# Shaping a minibinder for a YfiR family protein

The target was a YfiR family protein from an Acidobacteriota bacterium.

Target sequence: MLAVLSTSAPSAAQEVVEVTPEYRLKAEFIHNFIKFIEWPDGAGGGPLTICVAGQNPFGSTLTTQVEGDTVSGRPIALRVILEPEDGCHVVFVPRTSLGPQAYLRQAQGTPTLTVGEAPDFVTQGGIIGFSMEAERVRFTIDQAAAEKAGLKISSRLLTLARQPE

Starting binder: QSLEEIIDRIKKLIRKAKKMEELDSYQQNLLMELIAEVFELSGGGDFDDFDEEDYEDDDDYPPDYEEFEKELEEFKKDLEEFKKKLQ

Predicted complex (target, then binder):
């Protein structure tokens, strides 16, 4: 006997994408970071592209925040990538990534802002690392790594960054 | 209110934020937004003096997060009015 599966109403409640407060805040930080960073001239002629590696923890929040905005006259685009690839100006590596080093290796020698959440992301060669302290989002910046990538980070952002421990 | 005064005010806010060391994420993002806006108004590079100069060290009490947030929001309002007058 077939049960009435249509009554299991997998419903509008499950179609509501909820982004945690943590990832709403991190999306805001990423949107702000790009306002303080200069990519070298000729680092692509198209949009400033934010790549999210693997599973996207932001839902639609980051896309919505950057929609219609520009940085240095460039529109902002967001892509989800399943493997390291060219054409990213920002690569966000979520803590669910099994291999952040592959994304860091792809970014080497390119002007790519790498942003991650693993506790050792910056010590592995990442540029910006998120952490959580008592439900507050914190970030650290490796300025030497950014300079090696050809990125210029405003001293005003560096003032707000947490010192690495 | 002049651009110089706006730059002086945001510099003071940055110094206060540095002394607090534990801004919440809303305050951090709001301050970052305001800094970016003043940076654009200043022509993209002239607003860069973050040197901490000690005239007197008389701020011994802990920072008041609620009062700092009100200062940020008042600055935001004043900055929006300033930008309106430039148009």

All structures and binding outcomes here were computed, and none was measured.

## 1. E22Y

The first mutation put tyrosine at binder loop position 22. Glu22 had formed a salt bridge and a backbone hydrogen bond with Arg136, on a target strand.

With E22Y, the binder's predicted hold on the target loosened. No reliable bound arrangement emerged. Tyrosine carries no negative charge, so losing the salt bridge was a likely cause.

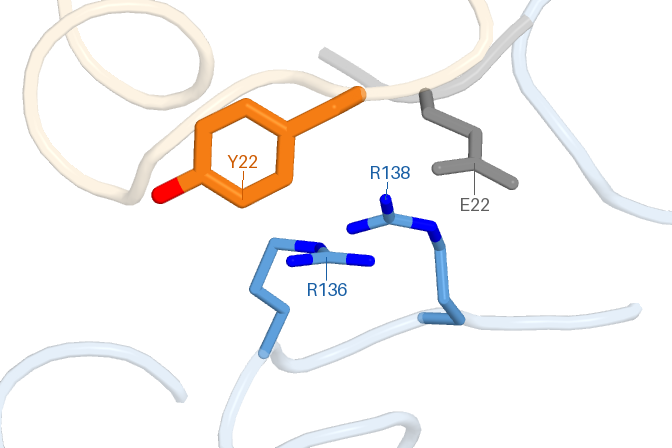
E22Y beside target Arg136 and Arg138, with the old side chain in gray, the new one in orange and target residues in blue. Each close-up shows one of several predicted models, with close polar atoms joined by dashes; some don't hold up in repeat predictions, and the text doesn't count them.

## 2. M32W

Met32, in the binder's second helix, lay against target Phe29, Asn32, Phe33, Phe36 and Leu160. M32W exchanged it for tryptophan.

In the predictions, this mutant looked like a large step backward, and its placement was uncertain. Flexible methionine can mold itself to a largely hydrophobic pocket, where a broad, rigid indole probably did not fit.

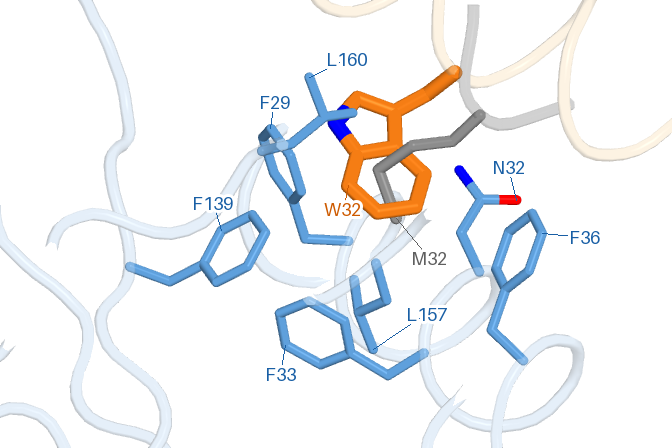
M32W among target Phe29, Asn32, Phe33, Phe36, Phe139, Leu157 and Leu160.

## 3. E21Y

Binder loop residue Glu21, which only grazed target Arg162, became tyrosine.

Binding was expected to stay about level with the running best. Tyr21 found no lasting partner, suggesting that the side chain mattered little here. Glutamate was retained.

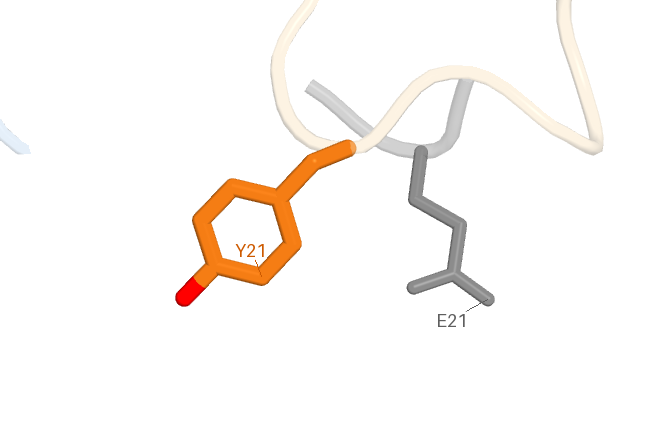
E21Y, with the old binder laid onto the new pose and no target residue near enough to draw.

## 4. S25E

Ser25, in the binder's second helix, nestled against target Leu25 and Phe29 and hydrogen-bonded to the backbone of Val137. The mutation replaced it with glutamate.

Introduced into the running best, S25E produced a large loss in predicted binding. The complex could not be modelled with confidence. Glutamate probably crowded this spot, brought charge against nonpolar groups and could not reproduce the hydroxyl's hydrogen bond.

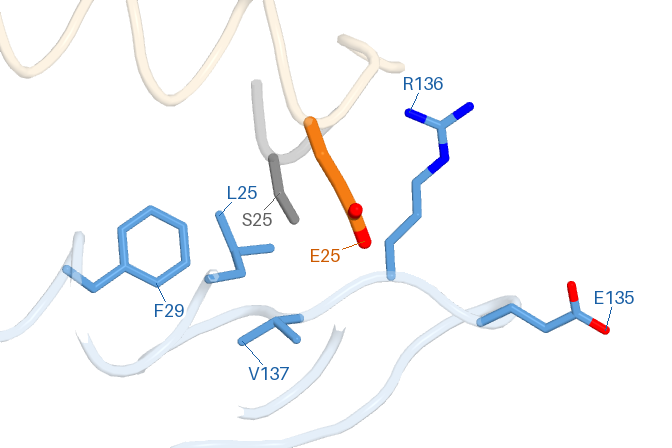
S25E with target Leu25, Phe29, Glu135, Arg136 and Val137.

## 5. N29H

One helical turn along, binder Asn29 rested on target Glu28 and Phe29 and hydrogen-bonded to target Asn32. This variant carried histidine instead.

Computed affinity fell far below that of the running best, with no dependable pose. Histidine can also form hydrogen bonds, but its larger ring presumably missed the geometry that suited the compact amide.

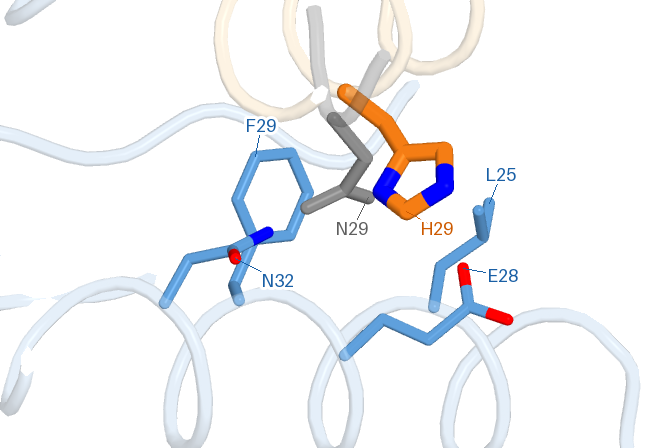
N29H with target Leu25, Glu28, Phe29 and Asn32.

## 6. E21F

The E21F variant was built from the running best, putting phenylalanine in place of the loop glutamate that brushed target Arg162.

It was predicted to be neither appreciably stronger nor weaker, and was not kept. Like tyrosine, Phe21 made no persistent contact, so an aromatic ring apparently had nothing to settle against.

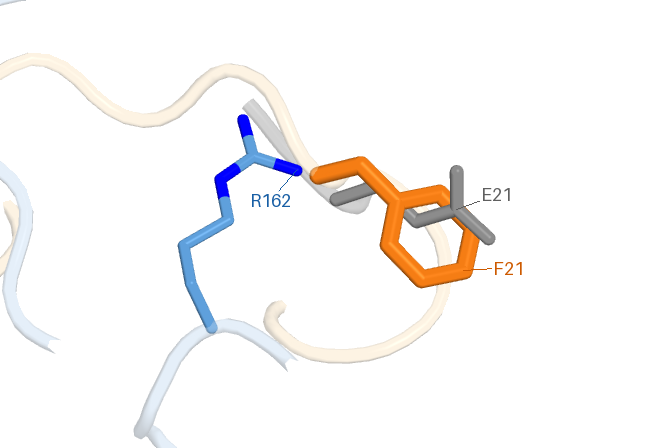
E21F and target Arg162.

## 7. Q28E

Gln28, in the binder's second helix, leaned on target Phe29 and hydrogen-bonded to the backbone of Leu160. Q28E turned its amide into a carboxylate.

With this mutation, the modelled grip on the target weakened, and the binding mode became uncertain. The two side chains are nearly the same shape, which pointed to chemistry: glutamate cannot ordinarily donate a hydrogen bond to a backbone carbonyl, and its charge is costly to bury.

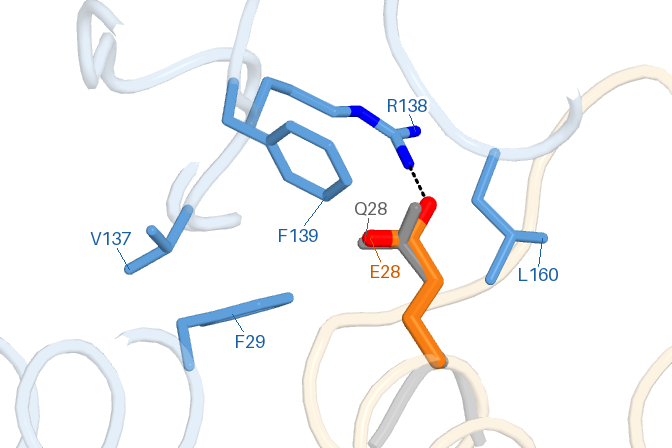
Q28E with target Phe29, Val137, Arg138, Phe139 and Leu160.

## 8. L23G

Binder loop residue Leu23 hydrogen-bonded to target Arg138 through its backbone. L23G removed its side chain.

The mutant looked like a wash in the predictions, and leucine stayed. Gly23 kept the bond, while binder Asp48 gained a backbone hydrogen bond to target Ser155. The leucine side chain therefore seemed dispensable.

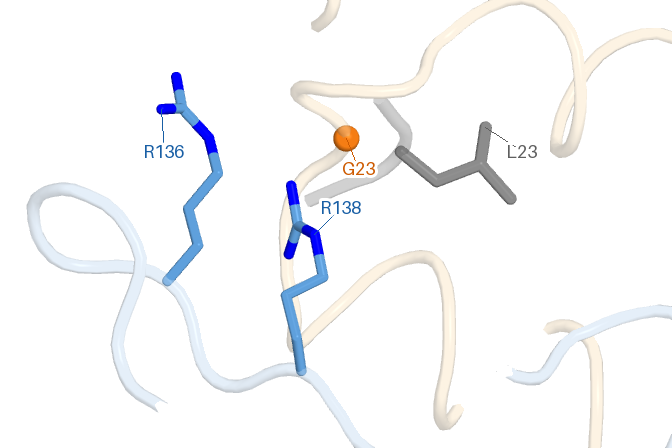
L23G beside target Arg136 and Arg138.

## 9. L31N

Leu31, in the binder's second helix, had only marginal contact with target Leu160. It was mutated to asparagine.

Binding was expected to decrease sharply relative to the running best, and no trustworthy complex was obtained. So faint a contact did not explain the loss. Leucine may have supported the binder's own fold, a role ill suited to polar, helix-weakening asparagine.

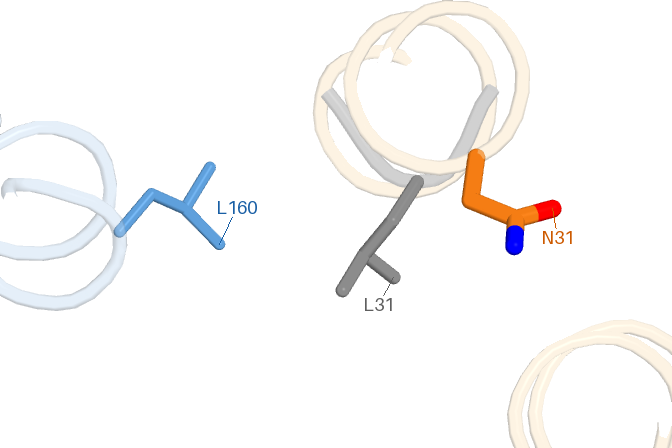
L31N and target Leu160.

## 10. L23F

This variant placed phenylalanine at binder loop position 23, where leucine's backbone bonded to target Arg138.

L23F produced essentially no net change in predicted binding and was set aside. Phe23 merely skimmed target Arg136 and Arg138, without the hydrogen bond. Together with the glycine result, this suggested that side-chain size alone decided little here.

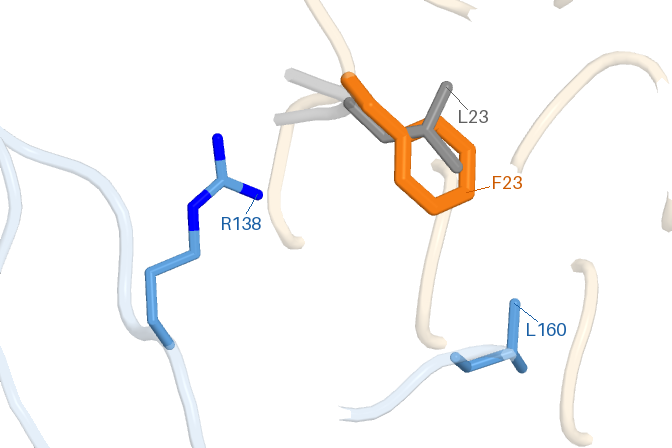
L23F with target Arg138 and Leu160.

## 11. F39L

Phe39, in the binder's second helix, had no consistent contact with the target. The mutation substituted leucine.

Predicted affinity increased, and this variant became the running best. Leu39 settled against Phe36, on a target helix. The smaller, more adaptable side chain probably fitted where the rigid ring could not, extending the hydrophobic contact made by binder Met32, Ile35 and Ala36.

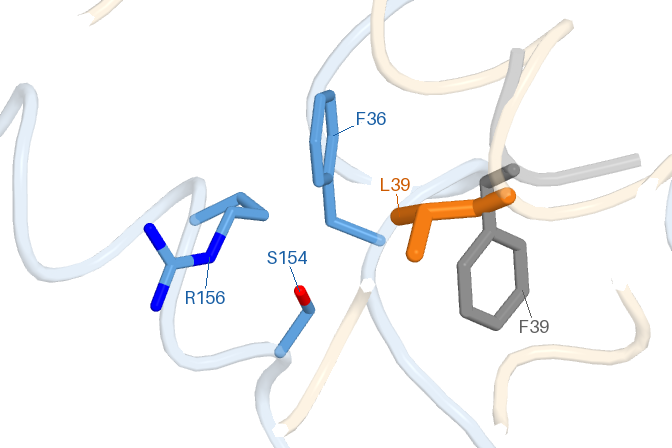
F39L with target Phe36, Ser154 and Arg156.

## 12. L23I

The L23I variant was built from the running best, which now carried F39L. It exchanged the loop leucine, backbone-bonded to target Arg138, for its isomer.

It was predicted to be the stronger binder and was carried forward. The backbone of Ile23 bonded to both target Arg136 and Arg138. Elsewhere, binder Asp48 gained contact with target Ser154 and hydrogen bonds to Ser155, while binder Met32 lost touch with target Leu160.

Unlike leucine, glycine or phenylalanine, isoleucine branches at its beta carbon and may have steadied an extended backbone beside the target strand. The distant changes could also have contributed.

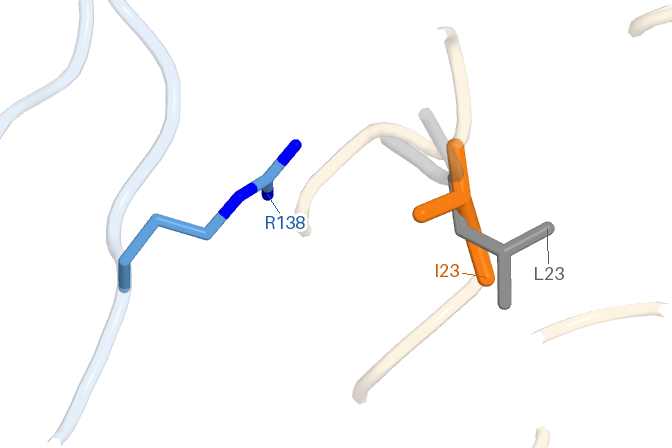
L23I beside target Arg138.

## 13. F50L

Binder loop residue Phe50 had touched target Arg156 at the start but had no stable contact in the running best. It was changed to leucine.

With F50L, the binder's computed hold tightened, giving a new running best. Leu50 lay against target Ser155, Arg156 and Thr159. Binder Lys11 also met Arg156, and binder Asp48 gained a hydrogen bond to that arginine's backbone while losing one to the Ser155 side chain. Binder Lys18 drew back from target Thr159. Leucine likely matched this helical surface better than a flat ring did.

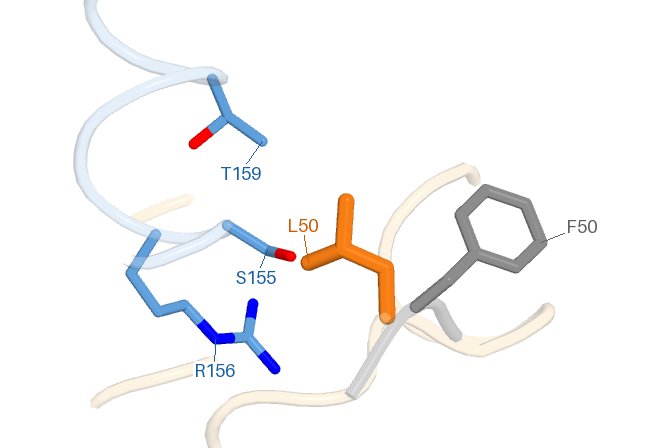
F50L with target Ser155, Arg156 and Thr159.

## 14. K18A

Lys18, in the binder's first helix, now made only glancing contact with target Thr159. K18A shortened it to alanine.

The mutant looked like a step backward in the predictions and was dropped. Ala18 still grazed Thr159. Binder Ile14 gained contact with target Arg156 and Thr159, and binder Glu21 a backbone bond to Arg138. However, binder Met32 left target Phe139, Leu50 left Arg156, and Asp48 lost its bond to the Arg156 backbone. The binder may have shifted, trading useful contacts for poorer ones.

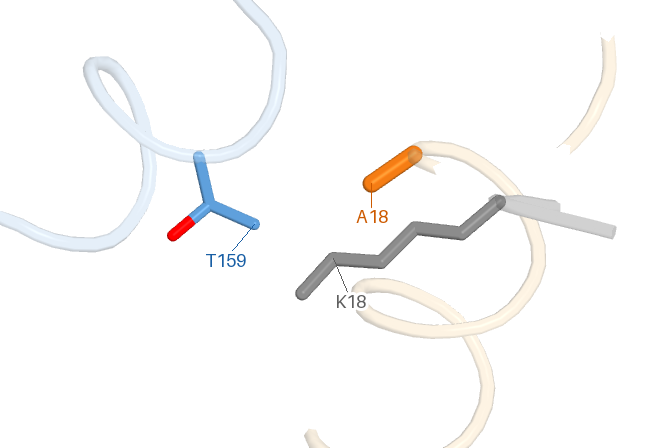
K18A and target Thr159.

## 15. F47P

Binder loop residue Phe47 lay against target Arg156 and hydrogen-bonded to it through the backbone. The mutation introduced proline.

Binding was expected to fall steeply, so phenylalanine was retained. Pro47 preserved both interactions, leaving the loss without a simple local explanation. Binder Met32 exchanged target Phe139 for Leu160, and binder Lys11 moved away from Arg156, ending both their packing and their like-charge proximity. Proline may have distorted the loop or covered the arginine less well.

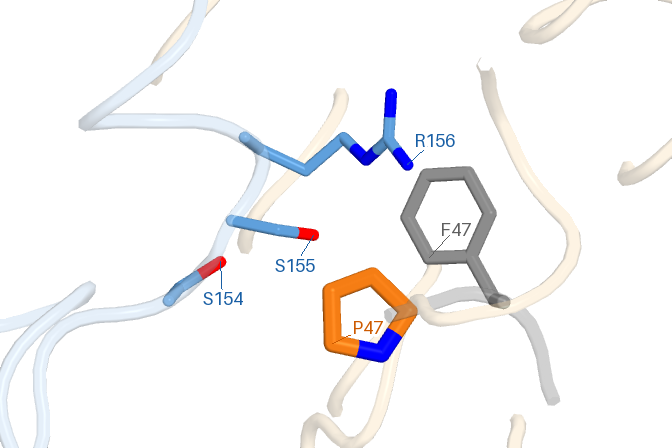
F47P with target Ser154, Ser155 and Arg156.

## The resulting design

The best design combined F39L, L23I and F50L. It was predicted to bind far better than the starting binder, with a confidently modelled interface.

Final binder: QSLEEIIDRIKKLIRKAKKMEEIDSYQQNLLMELIAEVLELSGGGDFDDLDEEDYEDDDDYPPDYEEFEKELEEFKKDLEEFKKKLQ

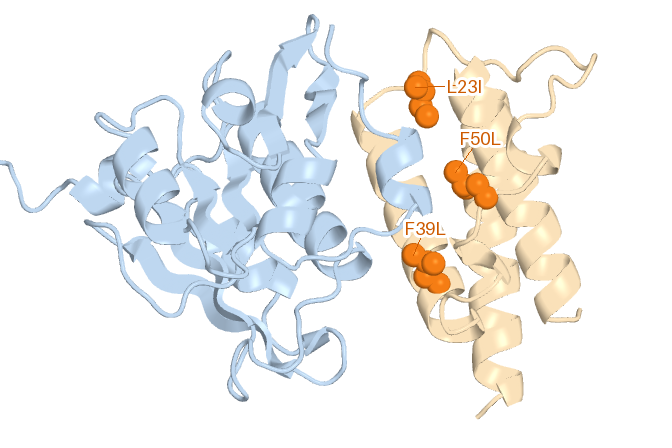
The final complex, with the target in pale blue, the binder in pale orange and the changed side chains as orange spheres.

## What the target wants

The predictions favored a binder helix fitted closely to target Phe29, Phe33 and Phe36. On that helix, they favored small, hydroxyl-bearing Ser25 by the target Val137 backbone, neutral amides at 28 and 29, flexible Met32 in the pocket, and leucine at 31 and 39. Binder Ile35 and Ala36 completed this face but were never varied.

Beside the target strand, the predictions preferred acidic Glu22 and beta-branched Ile23 in the binder, although neither kept a steady contact in the final model. There, the binder's Glu21 backbone bonded to target Arg136, and its Gln28 to Arg138.

Target Arg156 anchored the other main patch. The favored binder surrounded it with Phe47 and Leu50, hydrogen bonds from Asp48 and a salt bridge from Asp54.

The predictions argued against bulkier rings at binder positions 29 and 32, negative charge at 25 and 28, tyrosine at 22, asparagine at 31, alanine at 18 and proline at 47. Added aromatic bulk never improved predicted binding, whereas replacing an idle phenylalanine with leucine did so at both 39 and 50.